Reshaping a minibinder against a DUF4258 protein

The starting design is a helical minibinder of 92 residues that rests its second and fourth helices against a DUF4258 domain-containing protein from Bacillaceae. All structures and binding effects described here are inferred by computation, not observed.

Target sequence: MKCKNPKLCSKKHEKWKKNQRQFIPIGEREHELFLKYLEKKTAKLTIGKHSDKRQYQRLISTNDVNDIIKNGWVIERNFFPNDQSVSLVILGYTRTYRPIHVVCIVLNDDHWFVKTVYSPVSKEYKWANGYQDRICFCKDKEEDE

Starting binder: QNVTDEEFEFLFKLFKGKIKKAKSKEELIKLMNQIGAIKQLGLNALPADTADQKKAVKLIKKMSKADFRKLIALLDKVSKKKLKKDDDDDDD

The predicted pose of the binder on its target:
């Protein structure tokens, strides 16, 4: 698999880089605040499930997800104005060194929702610089479903 | 808690050397994943046999996320350049 429209994705990547230079630091502060609530054992982490992708998610344990949230780092922050939600993508690794993206919705300072968990190696062409930079923005046909 | 320019160069040279010594695509992928994991897993990501490796793990643990992101980006470019060169040398 490879990028279907490299010229368009290159333009989107340049805009993504400009945006994330500003947004990632905000997400880092949101993450640090959540970790303080985790240390005080007053944080809530809700994990969502999606049946269509369960077989990939079964290769990533709840312990891995928790460790990645605690010790990983923010690589992308998005704000969705329609529902005023914030998502953070946190990069980390399983204990077998498989890279993982944990996508979290920041519901409150003390309450995060794990929306999805995936390994970026399945679509390696979408990522650069150690799975930290999004470089392809093409939609897959499966997204229509 | 930043690292100095000399410490950053030490890390880059150490891991660049490891990348260049990888003998297969699979070994290189594993190495790059282990390097990325040091920030999270410390010695569990890369068991340190030498003083240089122990120093590297300590430096990575204390360096900023921004500097680590930069280090990983530079090493990823070294890795991809090595993969391209190895493919050109292979006789298909």

On the binder's second helix, Asn33, Gln34, Ala37 and Leu41 cover a patch formed by target Tyr93, Tyr97 and Pro99, while Gln40 hydrogen-bonds to target Asp67. Binder Lys39, Lys65 and Phe68 gather around target Trp73. Farther along the fourth helix, Arg69, Ala73 and Asp76 meet the target loop carrying Asn129 and Gln132. Each trial alters the best binder so far, called the template, and is judged against it.

Trial 1 puts isoleucine in place of Asn44 and leucine in place of Lys65. The resulting complex is likely far looser than with the template. Originally, the backbone of loop residue Asn44 hydrogen-bonds to target Tyr97, and Lys65 lies against target Trp73. Both changes trade a polar side chain for a hydrocarbon, but the variant cannot be placed reliably on the target, and neither can be blamed alone.

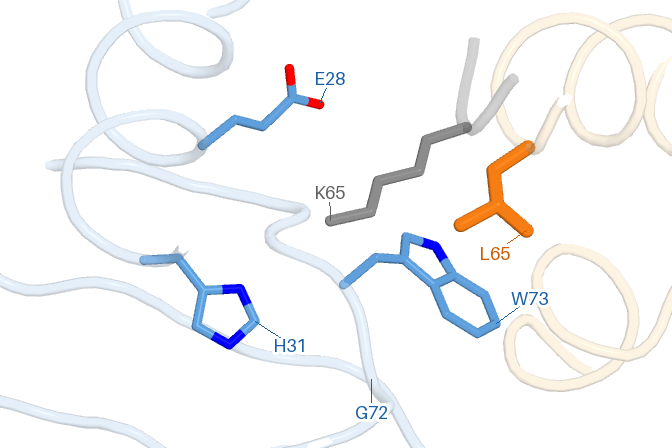
Leucine in place of Lys65, laid onto the template's pose near target Gly72 and Trp73, with the old side chain gray, the new one orange and target residues blue. The close-ups each come from a single predicted structure, whose polar contacts are dashed; the text follows the consensus of the predictions, so the two can differ.

Trial 2 puts arginine in place of Gln34 and tyrosine in place of Gly36. This variant should bind much less tightly than the template. On the second helix, Gln34 rests on target Tyr97, and Gly36 only grazes target Trp73 and Tyr93. A large ring may not fit where glycine sits, although no dependable model of the complex emerges to support that idea.

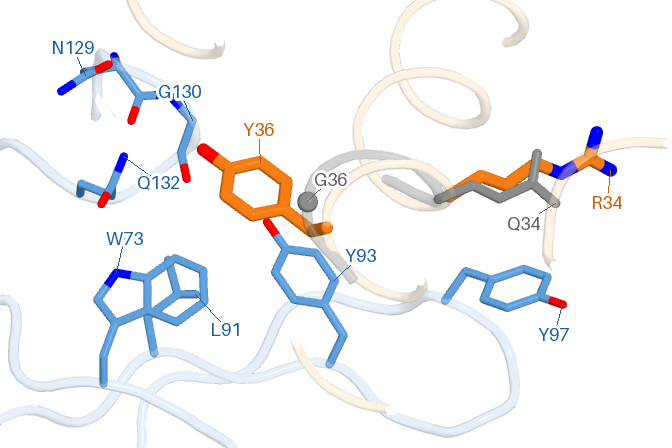
Tyrosine in place of Gly36 and arginine in place of Gln34, with target Trp73, Tyr93 and Tyr97.

Trial 3 puts lysine in place of Ile29. One would expect this variant to bind more tightly than the template. The isoleucine, on the second helix, makes no lasting contact with the target, whereas the lysine forms a salt bridge with target Glu124. Its length and positive charge appear to recruit an acidic group that the isoleucine cannot use. The design with Lys29 becomes the template.

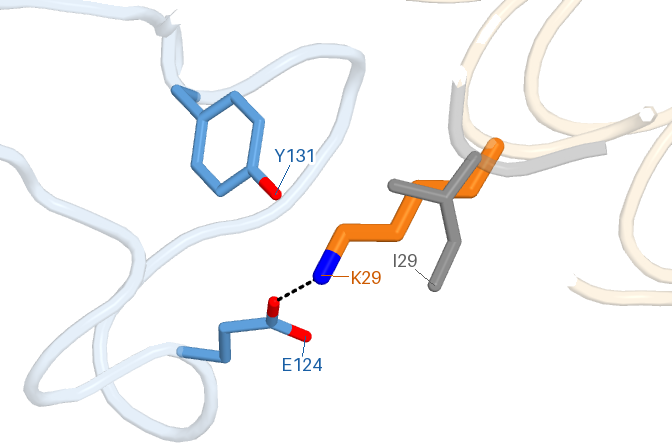
Lysine in place of Ile29, with target Glu124 and Tyr131.

Trial 4 puts arginine in place of Gln40. The complex is likely much looser than with the template. Glutamine hydrogen-bonds to target Asp67 and the backbone of target Tyr93. Arginine keeps the backbone bond and forms salt bridges with target Asp64 and Asp67, but also brings its positive charge close to target Arg95. Elsewhere, binder Arg69 loses a hydrogen bond to the target backbone. Repulsion may outweigh the new attractions, which is why every charge around a site needs considering.

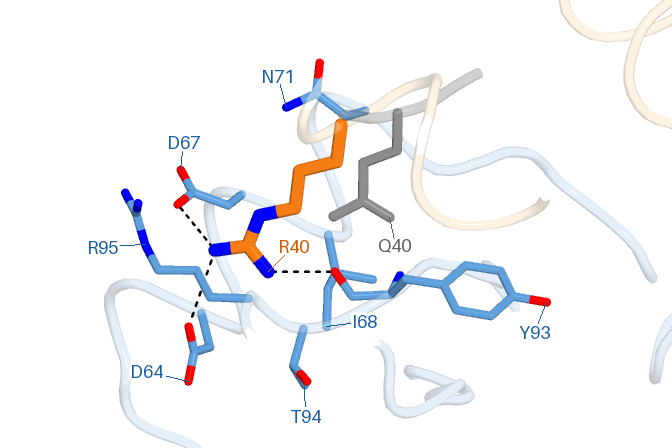
Arginine in place of Gln40, with target Asp64, Asp67, Tyr93 and Arg95.

Trial 5 puts histidine in place of Asn33 and tyrosine in place of Leu41. The variant should bind more tightly than the template. Position 33 gives up its contacts with target Tyr97, stays against Pro99, and gains both packing and a hydrogen bond with target Tyr131. Where Leu41 touches only target Tyr97, Tyr41 also lies along target Tyr93, Thr94 and Arg95 and hydrogen-bonds to their backbone.

Rings with polar groups plausibly suit this mixture of aromatic surface and accessible backbone, enough to offset losses such as the bond from binder Gln40 to target Asp67. The credit belongs to the pair, and both changes join Lys29 in the template.

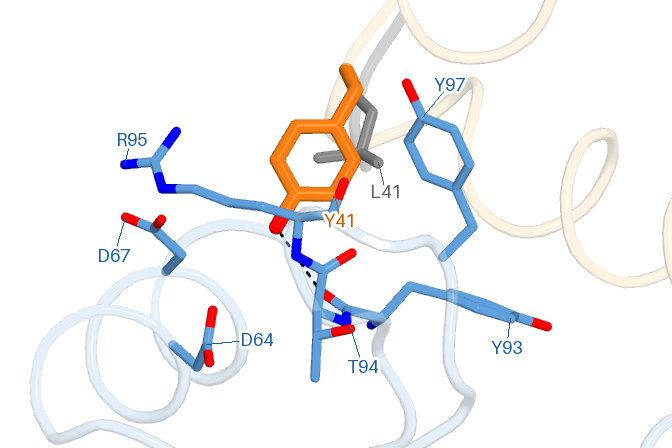
Tyrosine in place of Leu41, with target Tyr93, Thr94, Arg95 and Tyr97.

Trial 6 puts asparagine in place of Lys13 and alanine in place of Lys58. One would expect binding about as tight as the template's. These positions, on the first and third helices, have no persistent contact with the target before or after, so their charges seem to matter little. Neither change is kept.

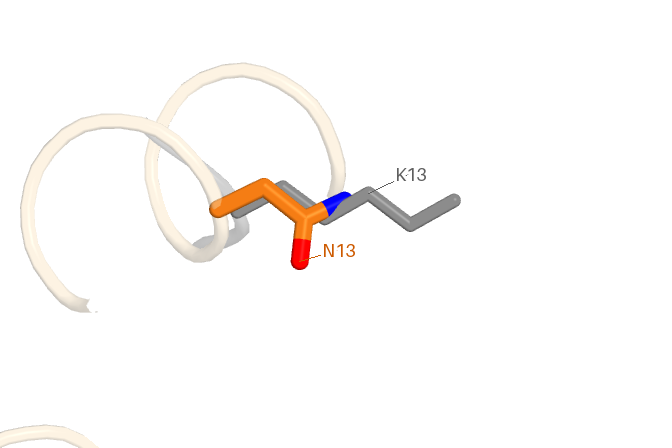
Asparagine in place of Lys13, with no target residue near enough to draw.

Trial 7 puts glutamate in place of Asn44. The complex is likely no tighter or looser than with the template. Glutamate preserves the backbone hydrogen bond to target Tyr97 and adds a salt bridge with target Arg95. On a loop, such a pairing may only repay the cost of shedding water and restraining the side chains. Asn44 stays.

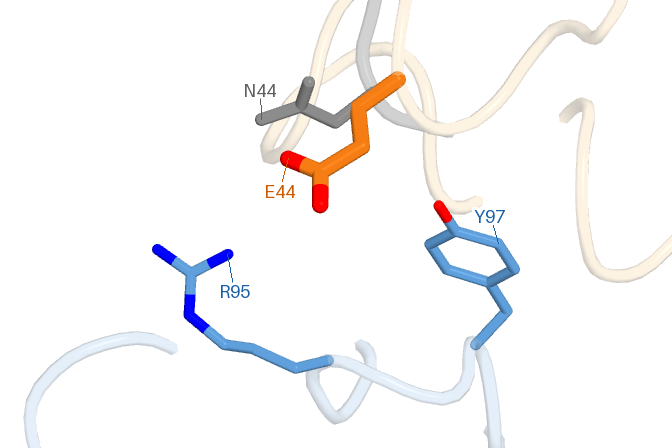
Glutamate in place of Asn44, with target Arg95 and Tyr97.

Trial 8 combines glutamate in place of Lys30 with glutamate in place of Asn44. This variant should bind about as well as the template. Glu44 again pairs with target Arg95, while position 30, on the second helix, goes from no regular contact to brushing target Tyr97. The reversed charge there finds no partner, and the template stands.

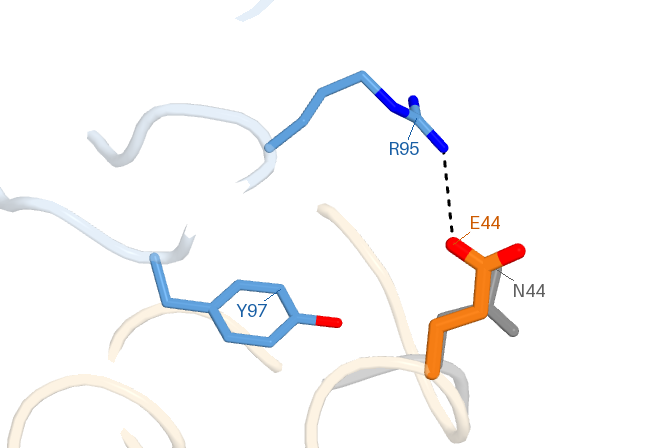
Glutamate in place of Asn44, beside target Arg95 and Tyr97.

Trial 9 puts lysine in place of Asp49. One would expect the variant to hold the target about as tightly as the template does. Neither side chain engages the target from this loop position, which probably explains the indifference to charge. Asp49 is retained.

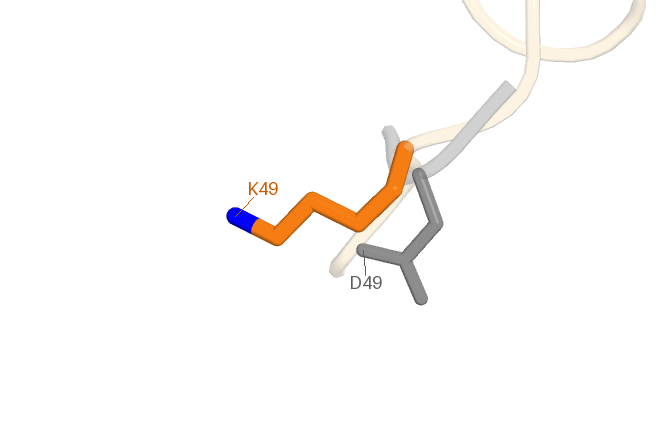
Lysine in place of Asp49, with no target residue close enough to show.

Trial 10 puts glutamine in place of Glu7 and glutamate in place of Asn44. The complex is likely about as tight as with the template. Position 7, on the first helix, stays out of the interface, and the bridge from Glu44 to target Arg95 again brings no evident benefit. Both changes are set aside.

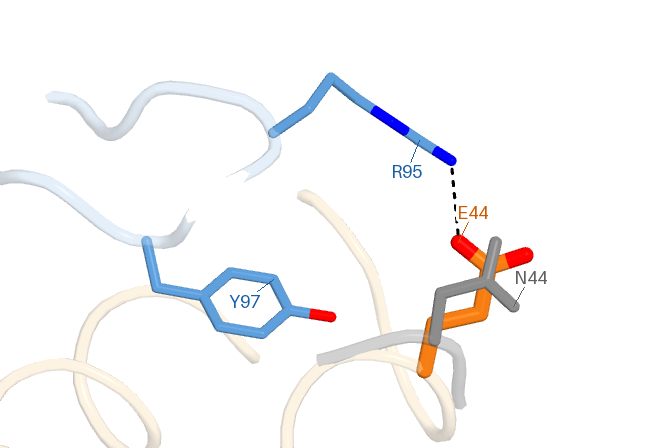
Glutamate in place of Asn44, near target Arg95 and Tyr97.

Trial 11 puts isoleucine in place of His33. The variant should bind far less tightly than the template. Isoleucine nestles against target Tyr93, Tyr97 and Pro99, but loses the histidine's packing and hydrogen bond with target Tyr131. Binder Asp76 also ceases to rest on target Gly130. Because this change comes alone, it suggests that hydrophobic contact at position 33 is a poor substitute for a polar ring that reaches Tyr131.

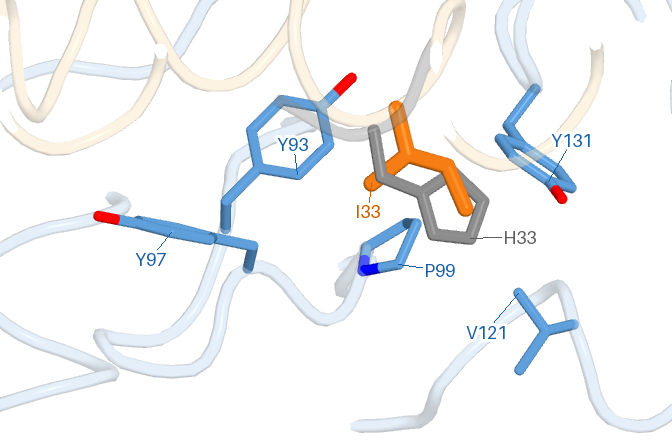
Isoleucine in place of His33, with target Tyr93, Tyr97, Pro99 and Tyr131.

Trial 12 puts phenylalanine in place of Ala37. One would expect much weaker binding than with the template. The alanine methyl group fits against target Tyr93 and Tyr97, whereas the ring lies against target Arg95 and Tyr97. Binder Tyr41 loses its packing on both target tyrosines, and binder Asn44 loses its backbone hydrogen bond. The added bulk seems to disrupt its neighbors' contacts.

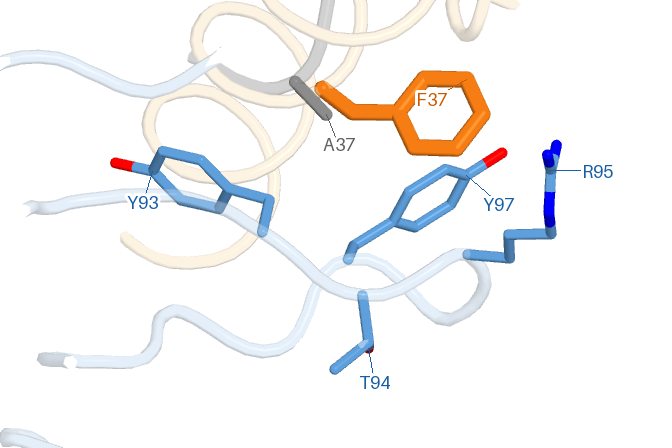
Phenylalanine in place of Ala37, with target Tyr93, Arg95 and Tyr97.

Trial 13 puts tyrosine in place of Phe68 and phenylalanine in place of Arg69. The complex is likely looser than with the template. Either ring at position 68 leans on target Trp73. In the current template, Arg69 forms a salt bridge with target Glu28 and a backbone hydrogen bond to target Gln132. Phe69 loses both, though it still touches target Trp73 and Gln132. Those polar losses are a plausible cause, but the added hydroxyl at position 68 may contribute.

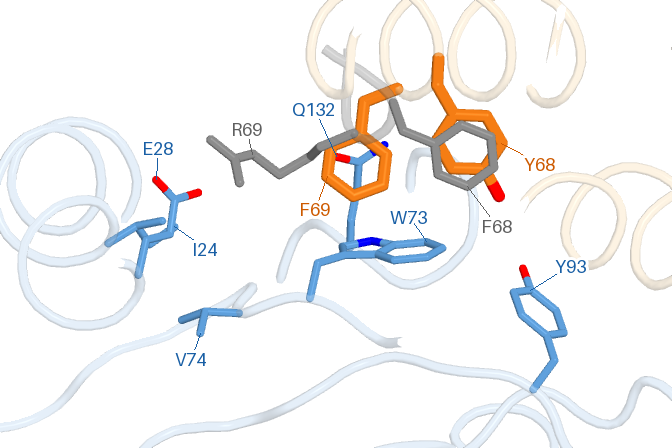
Phenylalanine in place of Arg69 and tyrosine in place of Phe68, with target Glu28, Trp73 and Gln132.

Trial 14 puts phenylalanine in place of Gln34 and lysine in place of Asp76. This variant should bind much less tightly than the template. There, Gln34 only skims target Tyr97, but Asp76 hydrogen-bonds to the backbone of target Asn129 and Gly130. A lysine side chain cannot accept hydrogen bonds as a carboxylate does, so it may release that loop. The variant's placement is too uncertain to check this, and the two effects cannot be separated.

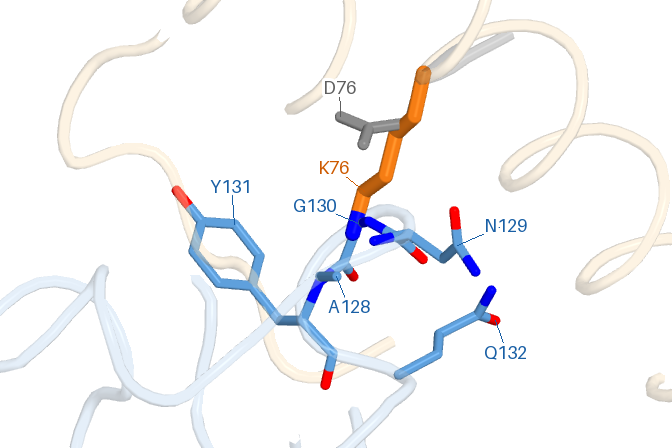
Lysine in place of Asp76, laid onto the template's pose beside target Asn129 and Gly130.

Trial 15 puts asparagine in place of Ala45. One would expect it to bind about as tightly as the template. Both loop residues touch target Tyr97, and although binder Asn44 loses its backbone hydrogen bond, that bond appears dispensable here. Ala45 stays.

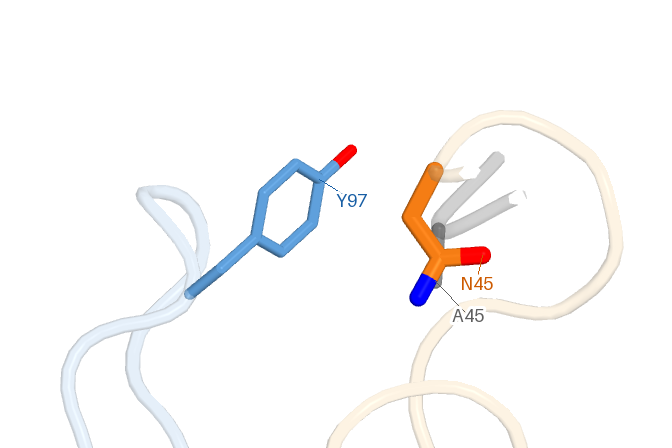
Asparagine in place of Ala45, with target Tyr97.

Trial 16 puts glutamate in place of Tyr41 and lysine in place of Asp76. The complex is likely far looser than with the template. Glutamate removes the ring lying along target Tyr93 to Arg95 and could bring negative charge near target Asp64 and Asp67, while lysine removes the carboxylate holding the target loop. No trustworthy bound arrangement results. Suspicion falls on Lys76 a second time, but again it has a companion change.

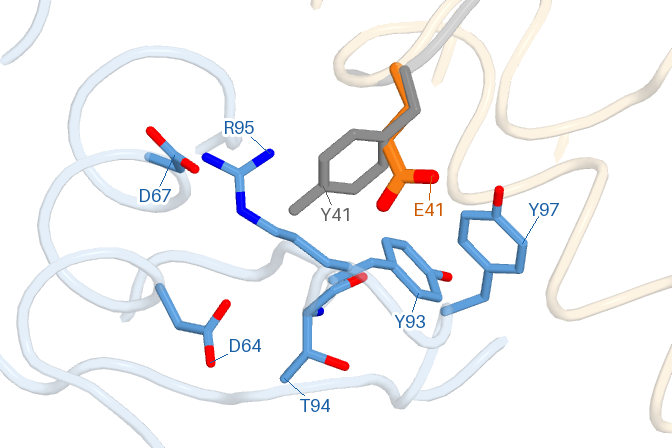
Glutamate in place of Tyr41, laid onto the template's pose near target Asp64, Asp67, Tyr93 and Arg95.

Trial 17 puts tyrosine in place of His33 and lysine in place of Tyr41. The variant should bind about as well as the template. Tyr33 preserves the histidine's contacts with target Pro99 and Tyr131, hydrogen bond included, and also touches target Tyr97. Lys41 gives up the tyrosine's bonds to the target backbone, but still lies against target Tyr93 and Tyr97 and forms a salt bridge with target Asp67. Gains and losses seem to balance, and the template is unchanged.

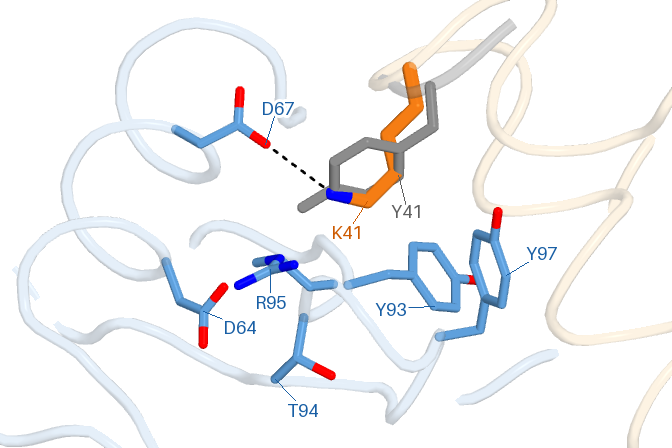
Lysine in place of Tyr41, with target Asp67, Tyr93 and Tyr97.

The best design overall is the one from trial 5, with lysine in place of Ile29, histidine in place of Asn33 and tyrosine in place of Leu41. Its interface is modelled with confidence, and it is predicted to bind far more tightly than the starting design.

Final binder: QNVTDEEFEFLFKLFKGKIKKAKSKEELKKLMHQIGAIKQYGLNALPADTADQKKAVKLIKKMSKADFRKLIALLDKVSKKKLKKDDDDDDD

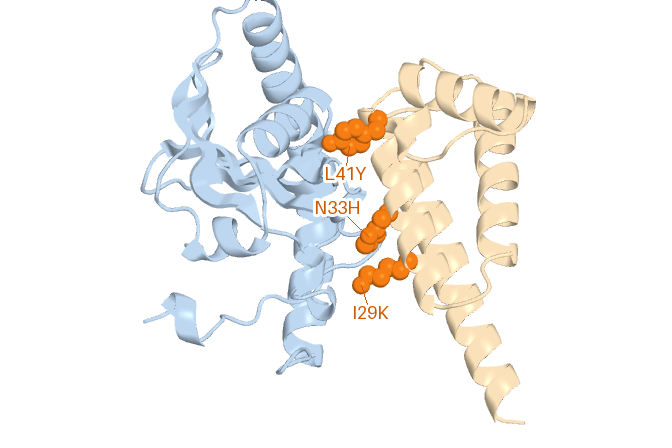
The whole final complex, with the target pale blue, the binder pale orange and the side chains that differ from the start as orange spheres.

On the binder's second helix, the predictions favor lysine at position 29 to pair with target Glu124, a hydrogen-bonding ring at 33 to meet target Tyr131, and a small residue at 37. They favor neutral glutamine over arginine at 40, and at 41 a tyrosine that both packs and bonds to the target backbone, although lysine serves comparably when accompanied by Tyr33. On the fourth helix, where the evidence comes from paired changes, they favor keeping Lys65 and Phe68 against target Trp73, Arg69 opposite target Glu28, and Asp76 on the backbone of target Asn129 and Gly130.

Charge changes away from the interface, or an extra salt bridge from position 44, bring no predicted gain. The predictions argue against bulk at position 37, against crowding target Arg95 with positive charge from position 40, and against trading the polar contacts of positions 33 and 69 for hydrophobic packing alone.